# Nanobody contacts with sulfurtransferase TusB

The target was the sulfurtransferase TusB from unclassified Gammaproteobacteria.

Target sequence: MTLHIITRSDTQSQSIHHCLSFIGENDILLFIEDGTYCILNNALSKQMHDKNIQCYYLQADLVARGLTTTNNTKVVDYRAFVTLTENHHPSQTWG

Starting nanobody, numbered sequentially along the chain: QVQLVESGGGLVQAGDSLTLSCAASGRTSRITLVGWFRQHPGKEREFVASISLLLDETYYADSVKGRFTISRDDVKNMVYLQMNSLKPEDTAVYYCAADIYRLTTRRAENYNYWGQGTQVTVSS

Here is the predicted structure of the unmutated complex.
Amino acid sequence: MTLHIITRSDTQSQSIHHCLSFIGENDILLFIEDGTYCILNNALSKQMHDKNIQCYYLQADLVARGLTTTNNTKVVDYRAFVTLTENHHPSQTWG
Amino acid sequence: QVQLVESGGGLVQAGDSLTLSCAASGRTSRITLVGWFRQHPGKEREFVASISLLLDETYYADSVKGRFTISRDDVKNMVYLQMNSLKPEDTAVYYCAADIYRLTTRRAENYNYWGQGTQVTVSS
Repeated sequence: MTLHIITRSDTQSQSIHHCLSFIGENDILLFIEDGTYCILNNALSKQMHDKNIQCYYLQADLVARGLTTTNNTKVVDYRAFVTLTENHHPSQTWG
Repeated sequence: QVQLVESGGGLVQAGDSLTLSCAASGRTSRITLVGWFRQHPGKEREFVASISLLLDETYYADSVKGRFTISRDDVKNMVYLQMNSLKPEDTAVYYCAADIYRLTTRRAENYNYWGQGTQVTVSS
């Protein structure tokens, strides 16, 4: 079970698409930094939903970018981020 | 290592209330999710309720919504299941389970640590 961390938007990099090609059904996807801009891509959101991928956004990075969430968006705070990174070995960063 | 010990089960009458406790010990700071499951005689474990410690959210099976409440006390490393308006069909062995990887799941096979179970019997 792997934590996948996305740090770049879907317009800055292909890394989210590469990650989605590797990600397993029990893995966790976490968007931080500019990766949080992926929330604006509805086609990407549908792809993740269709694959039953559990995806989360770091709250501080959403707020810093003025990004709003919907009822279906799961956000984590910094303490949750630290716990997830401590518990998941290995983790993968896509940037 | 995480160890879980349930307590508070027993025999009650239909309509009564009962509170189950789950005491966590060991590396409790790693716990991300605590769930309650129950097992009726001859059946598989079924989801009852969970609390995501990282999301601070609670989830309930439809059969218990409005009657059961899951809560936590981080100082005591305790998770509680308050069961109100108990019915004979709530009779089961109740298990506390914890996970260190996921933020939410209703699937028993995804939980890493389990308590020994506590019997709840509701007489009519």

All structures and outcomes here came from computational prediction, and none was measured in an experiment.

## CDR3 and the target's strands

The first candidate combined T104E and R106I in the binder's CDR3 and ranked worse than the starting design. Thr104 had only grazed the target's Gln54 and Tyr56, and Arg106 had made no consistent contact. The candidate could not be docked reliably, and such sparse contacts did not explain the decline.

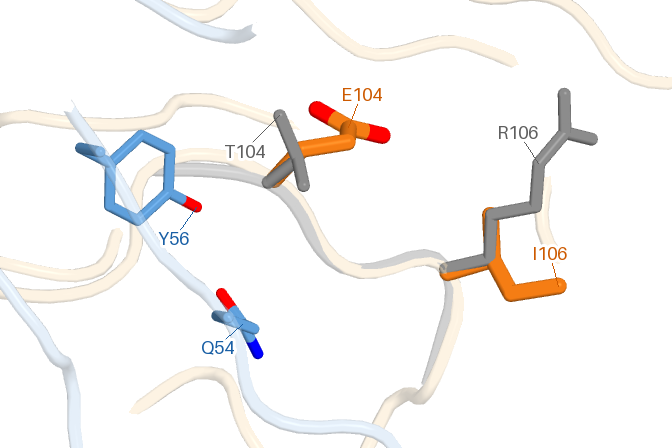
T104E and R106I laid onto the earlier pose near target Gln54 and Tyr56, with old side chains in gray, new ones in orange and target residues in blue. Throughout, dashed lines are the polar contacts of just the one model drawn; the text counts only contacts that most of the models share.

T104P alone was predicted to be harmful. Threonine's light contact with target Gln54 and Tyr56 gave way to an uncertain binding mode. Proline restricts the backbone and lacks an amide hydrogen, so it may have disturbed the shape of CDR3.

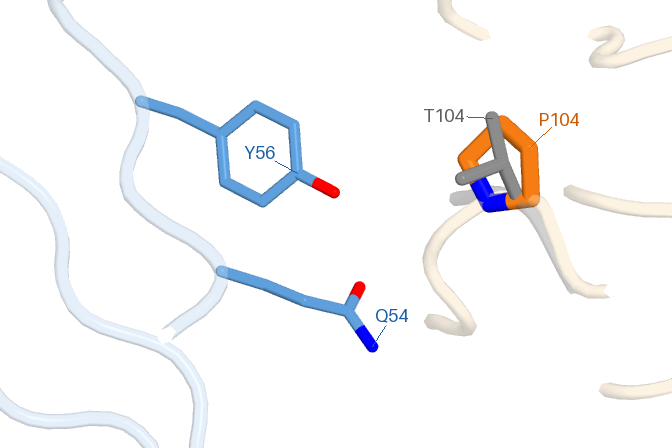
T104P laid onto the earlier pose beside target Gln54 and Tyr56.

Y101R with T104E ranked better, and the pair was carried forward in the working design. Like the tyrosine before it, Arg101 rested against target Met1 and His88 and kept a backbone hydrogen bond to His88, though it no longer packed against Asn87. Glu104 brushed the target's Gln54, Tyr56 and now Lys74, whose charge complements a carboxylate. Neither change could be credited alone, but glutamate at 104 was evidently acceptable in this setting.

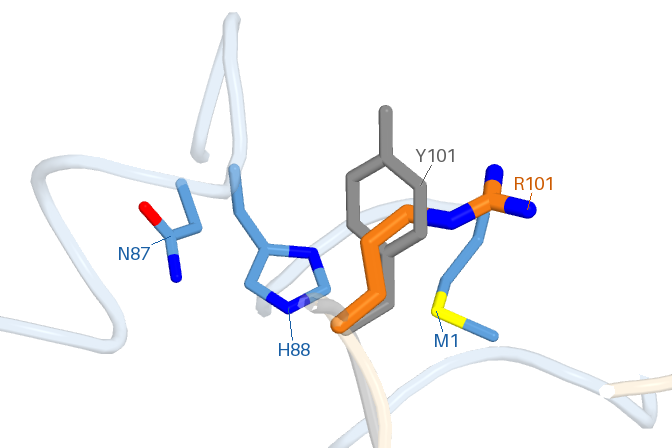
Y101R with target Met1, Asn87 and His88.

The CDR3 changes R102L and E104Y underperformed in silico. Leu102 kept the arginine's contact with target Met1 and also reached Ile28. Tyr104 formed a backbone hydrogen bond to target Gln54 in place of the glutamate's glancing contacts. These additions did not account for the result, although removing a negative charge near target Lys74 may have contributed.

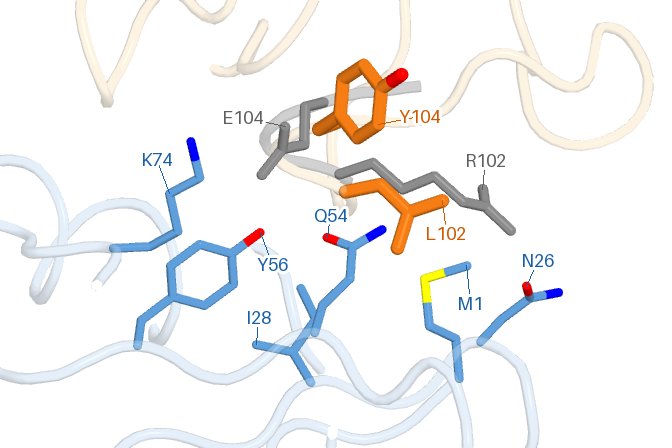
R102L and E104Y among target Met1, Asn26, Ile28, Gln54, Tyr56 and Lys74.

## The surface around target Leu84 and Tyr56

L54M in CDR2, together with L103I in CDR3, ranked far better, and both entered the working design. Met54 lay against the same helical target residues as the leucine had: Ala80, Thr83 and Leu84. Ile103 retained contact with target Tyr56 and Leu84 and added Ile28. Flexible methionine and β-branched isoleucine may have fitted this largely nonpolar surface more closely, but their contributions were not separated.

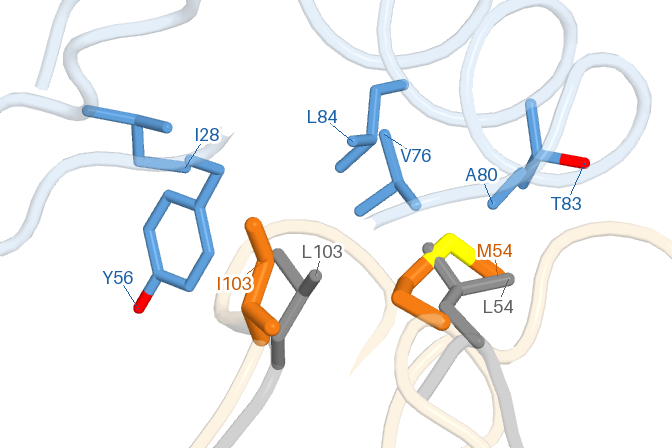
L54M and L103I with target Ile28, Tyr56, Val76, Ala80, Thr83 and Leu84.

The single CDR2 change L55I was computed to be favorable and was also kept. Leu55 had packed against target Tyr56 and Lys74, whereas Ile55 packed against the tyrosine alone. Elsewhere, binder Glu104 gained a salt bridge to Lys74, and binder Arg30 settled against target Asn87. The differently branched side chain may have left the lysine freer to pair with the glutamate.

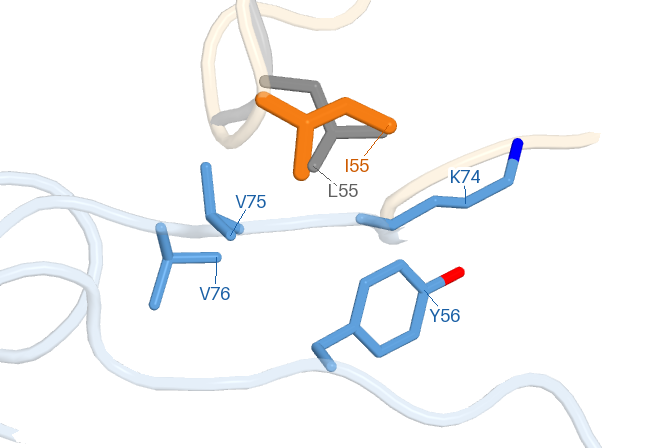
L55I beside target Tyr56, Lys74, Val75 and Val76.

With I55K, the candidate ranked far worse than the working design. Isoleucine had supplied a nonpolar surface for the ring of target Tyr56, and the lysine variant had no dependable placement. A positive charge so near target Lys74 was a plausible cause, as was the loss of the compact hydrophobic side chain.

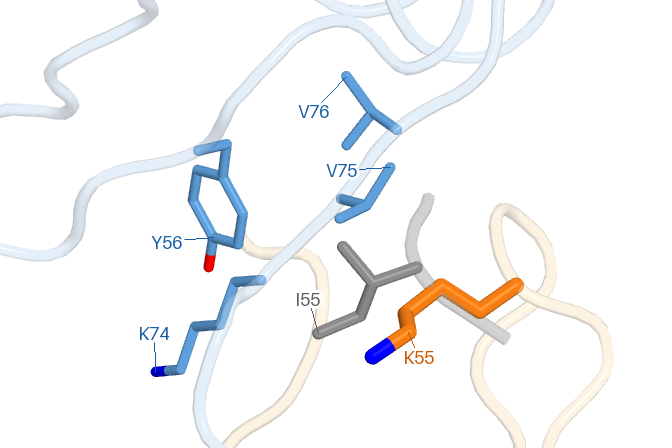
I55K beside target Tyr56, Lys74, Val75 and Val76.

Pairing I103L with E104Y was predicted to be very harmful. In the working design, Ile103 spanned target Ile28, Tyr56 and Leu84, while Glu104 packed against and hydrogen bonded to Tyr56 and formed the salt bridge to Lys74. The candidate's position on the target was unresolved. Tyrosine could not replace the ionic pairing, and leucine may have fitted less well, so either change could have been responsible.

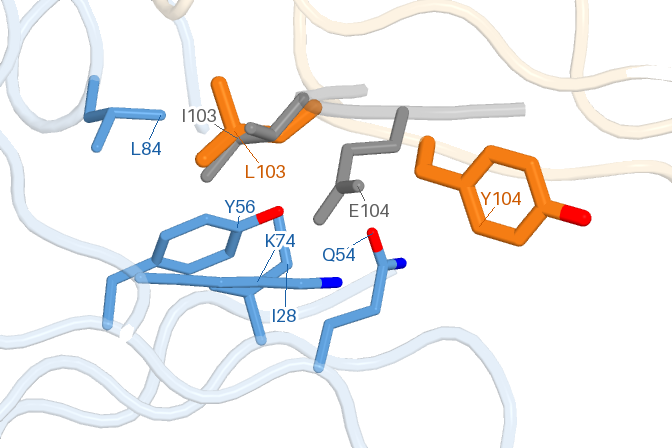
I103L and E104Y with target Ile28, Gln54, Tyr56, Lys74 and Leu84.

## CDR3 at target Met1, Asn87 and His88

I100H and R101E together were computed to be strongly unfavorable. Ile100 had made a backbone hydrogen bond to target Asn87. Arg101, beyond its earlier contacts, by now hydrogen bonded to the backbone of target Met1 and Asn87. No trustworthy complex emerged for the candidate. Glutamate cannot donate hydrogen bonds to backbone carbonyls as arginine can, which offered one explanation, though the histidine's effect remained unknown.

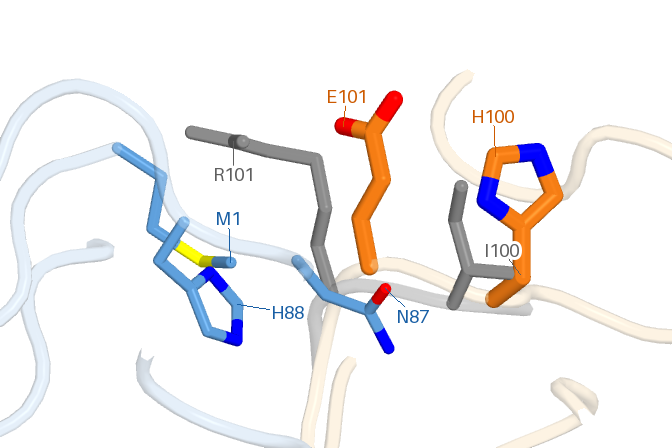
R101E and I100H near target Met1, Asn87 and His88.

A candidate carrying R101I and I103V underperformed by a wide margin in silico. Ile101 preserved the packing against target Met1 and His88 and the backbone bond to His88, but lost the arginine's bonds to the backbone of Met1 and Asn87. The shorter Val103 still met target Tyr56 and Leu84 but no longer reached Ile28. Binder Glu104 also lost its hydrogen bond and salt bridge, while binder Glu57 gained packing against target Lys74. The changes thus appeared to loosen CDR3 beyond the substituted positions.

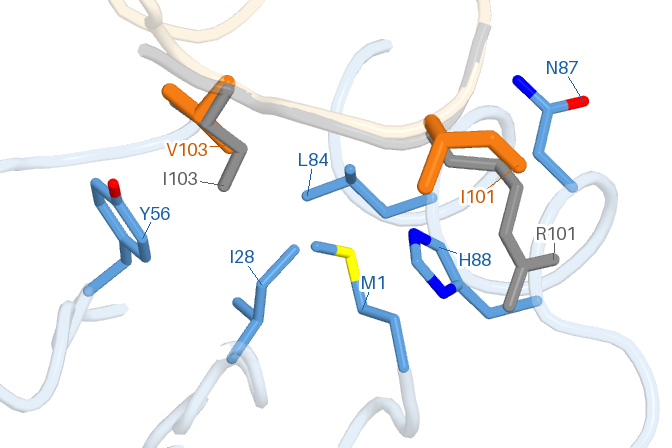
R101I and I103V with target Met1, Ile28, Tyr56, Leu84, Asn87 and His88.

## Contacts of the CDR loops with the helix and strands

Reverting position 54 with M54L, alongside E104Y, ranked far worse. Met54 had covered target Ala80, Thr83 and Leu84, and Glu104 had engaged target Tyr56 and Lys74. The model could not place the variant with confidence. Because leucine had earlier made the same helix contacts, losing the carboxylate was a reasonable suspect, but the pair did not isolate it.

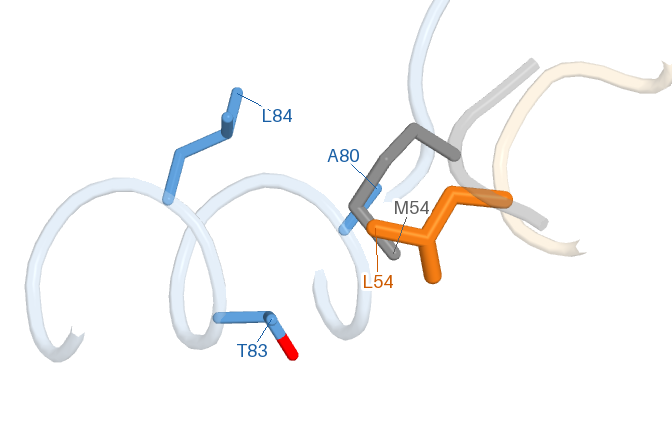
M54L against target Ala80, Thr83 and Leu84.

In CDR1, R30Y alone was predicted to be highly harmful. Arg30 had packed against target Asn87 and hydrogen bonded to it through both backbone and side chain. With tyrosine, the docking became uncertain. A rigid ring probably could not reproduce the reach and hydrogen-bond donors that arginine offered this polar part of the helix.

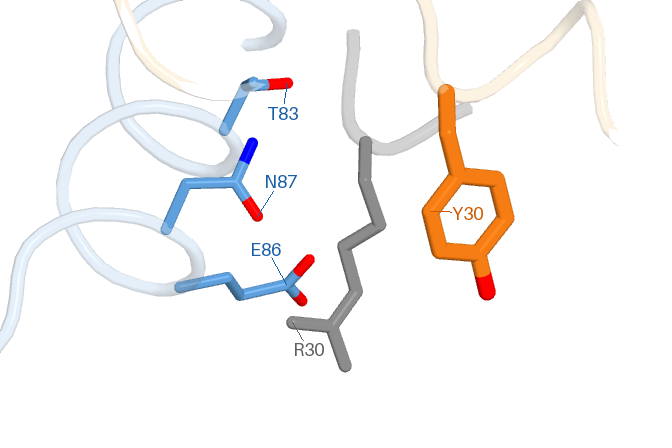
R30Y near target Thr83, Glu86 and Asn87.

I55L combined with R102K was computed to be very unfavorable. Ile55 had rested on target Tyr56 and Arg102 on target Met1, and the candidate yielded no reliable arrangement. Although both changes were chemically conservative, the first undid a change already predicted to help. Lysine's smaller charged group might have added to the cost.

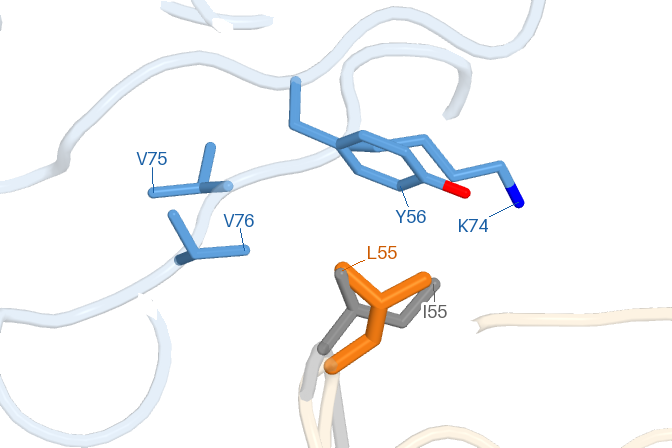
I55L beside target Tyr56, Lys74, Val75 and Val76.

The CDR2 pair I55T and Y59E also ranked far worse. It altered both the isoleucine against target Tyr56 and the tyrosine that hydrogen bonded to target Lys74, leaving the binding mode poorly defined. Threonine kept the β-branch but offered less nonpolar surface, which may have mattered. An extra acidic residue on the Lys74 side did not rescue the candidate.

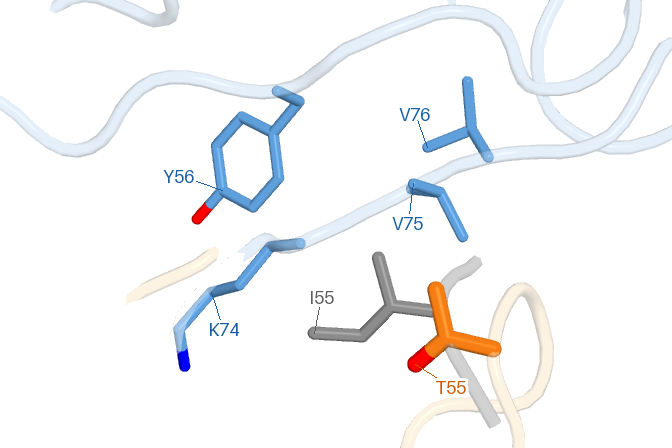
I55T laid onto the earlier pose near target Tyr56, Lys74, Val75 and Val76.

R30S with R101Q underperformed the working design in silico. Ser30 retained only the backbone hydrogen bond to target Asn87. Gln101 still packed against target Met1 and His88 and kept the backbone bond to His88, but lacked the arginine's bonds to the backbone of Met1 and Asn87. The binder's main chain seemed able to hold the pose, while the shorter, neutral side chains reinforced it less.

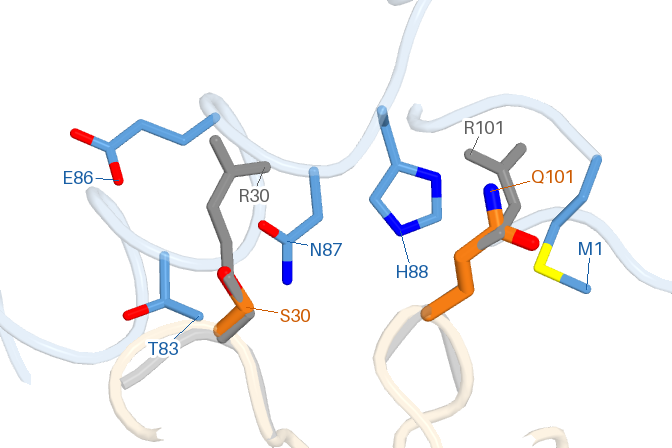
R101Q and R30S with target Met1, Thr83, Glu86, Asn87 and His88.

Introducing both R102Y and E104Y was computed to be strongly unfavorable. Arg102 had lain against target Met1, and Glu104 had linked target Tyr56 and Lys74, but no credible pose was found with the tyrosines. Added bulk and the missing salt bridge were both possible causes. Every candidate with Tyr104 had ranked lower, though always in company with another change.

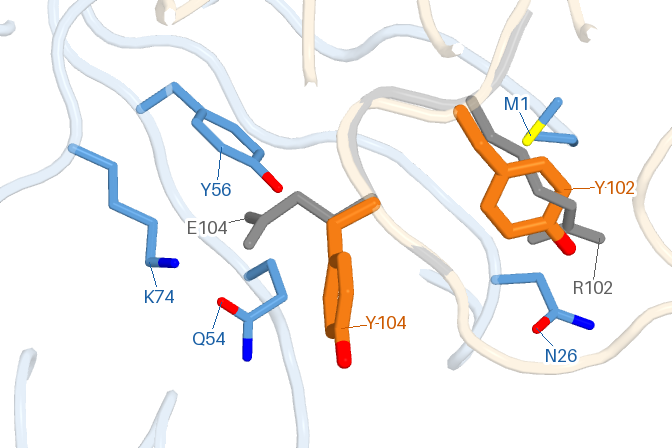
E104Y and R102Y laid onto the earlier pose near target Met1, Asn26, Gln54, Tyr56 and Lys74.

I55A and I100V together ranked far worse. Val100 kept the backbone hydrogen bond to target Asn87, whereas Ala55 only skimmed target Tyr56, Val75 and Val76 where isoleucine had packed on Tyr56. Binder Arg30 lost its packing against Asn87, and binder Glu104 lost its bonds to Tyr56 and Lys74. This roughly reversed the gains seen with L55I, suggesting that Ile55 supported the wider interface, although a contribution from valine could not be excluded.

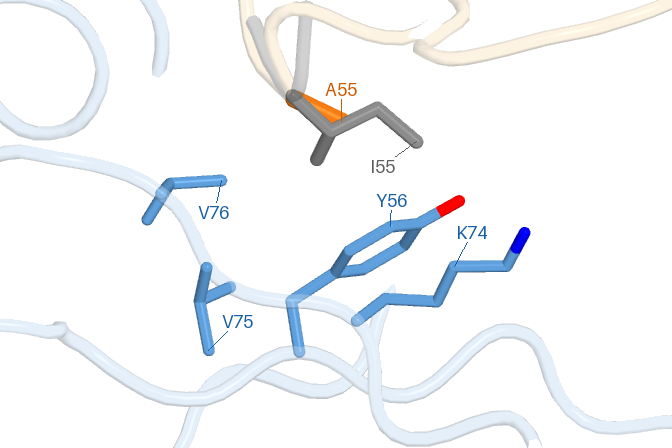
I55A beside target Tyr56, Lys74, Val75 and Val76.

## The interface as a whole

The best design overall carried L54M, L55I, Y101R, L103I and T104E. It ranked far better than the starting nanobody, and its interface was predicted with confidence.

Final sequence: QVQLVESGGGLVQAGDSLTLSCAASGRTSRITLVGWFRQHPGKEREFVASISLMIDETYYADSVKGRFTISRDDVKNMVYLQMNSLKPEDTAVYYCAADIRRIETRRAENYNYWGQGTQVTVSS

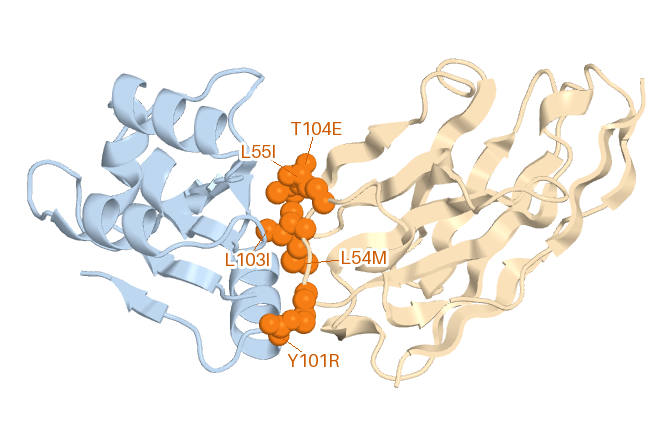
The final complex, with the target in pale blue, the binder in pale orange and side chains that differ from the start as orange spheres.

The predictions favored closely fitted hydrophobic side chains on the binder: Met54 against the target's Ala80, Thr83 and Leu84, Ile103 across its Ile28, Tyr56 and Leu84, and Ile55 on its Tyr56. Around these, they favored binder Glu57, Tyr59 and Glu104 as polar partners for target Lys74. At the target's Met1, Asn87 and His88, they favored the long, hydrogen-bond-donating Arg30 and Arg101, supported by the backbone of binder residue 100 and the packing of Arg102.

Single changes supported isoleucine over leucine or lysine at binder position 55, and argued against tyrosine at 30 and proline at 104. Less directly, paired changes suggested avoiding smaller side chains at 55 or 103, tyrosine at 104, and replacement of the arginines at 101 and 102.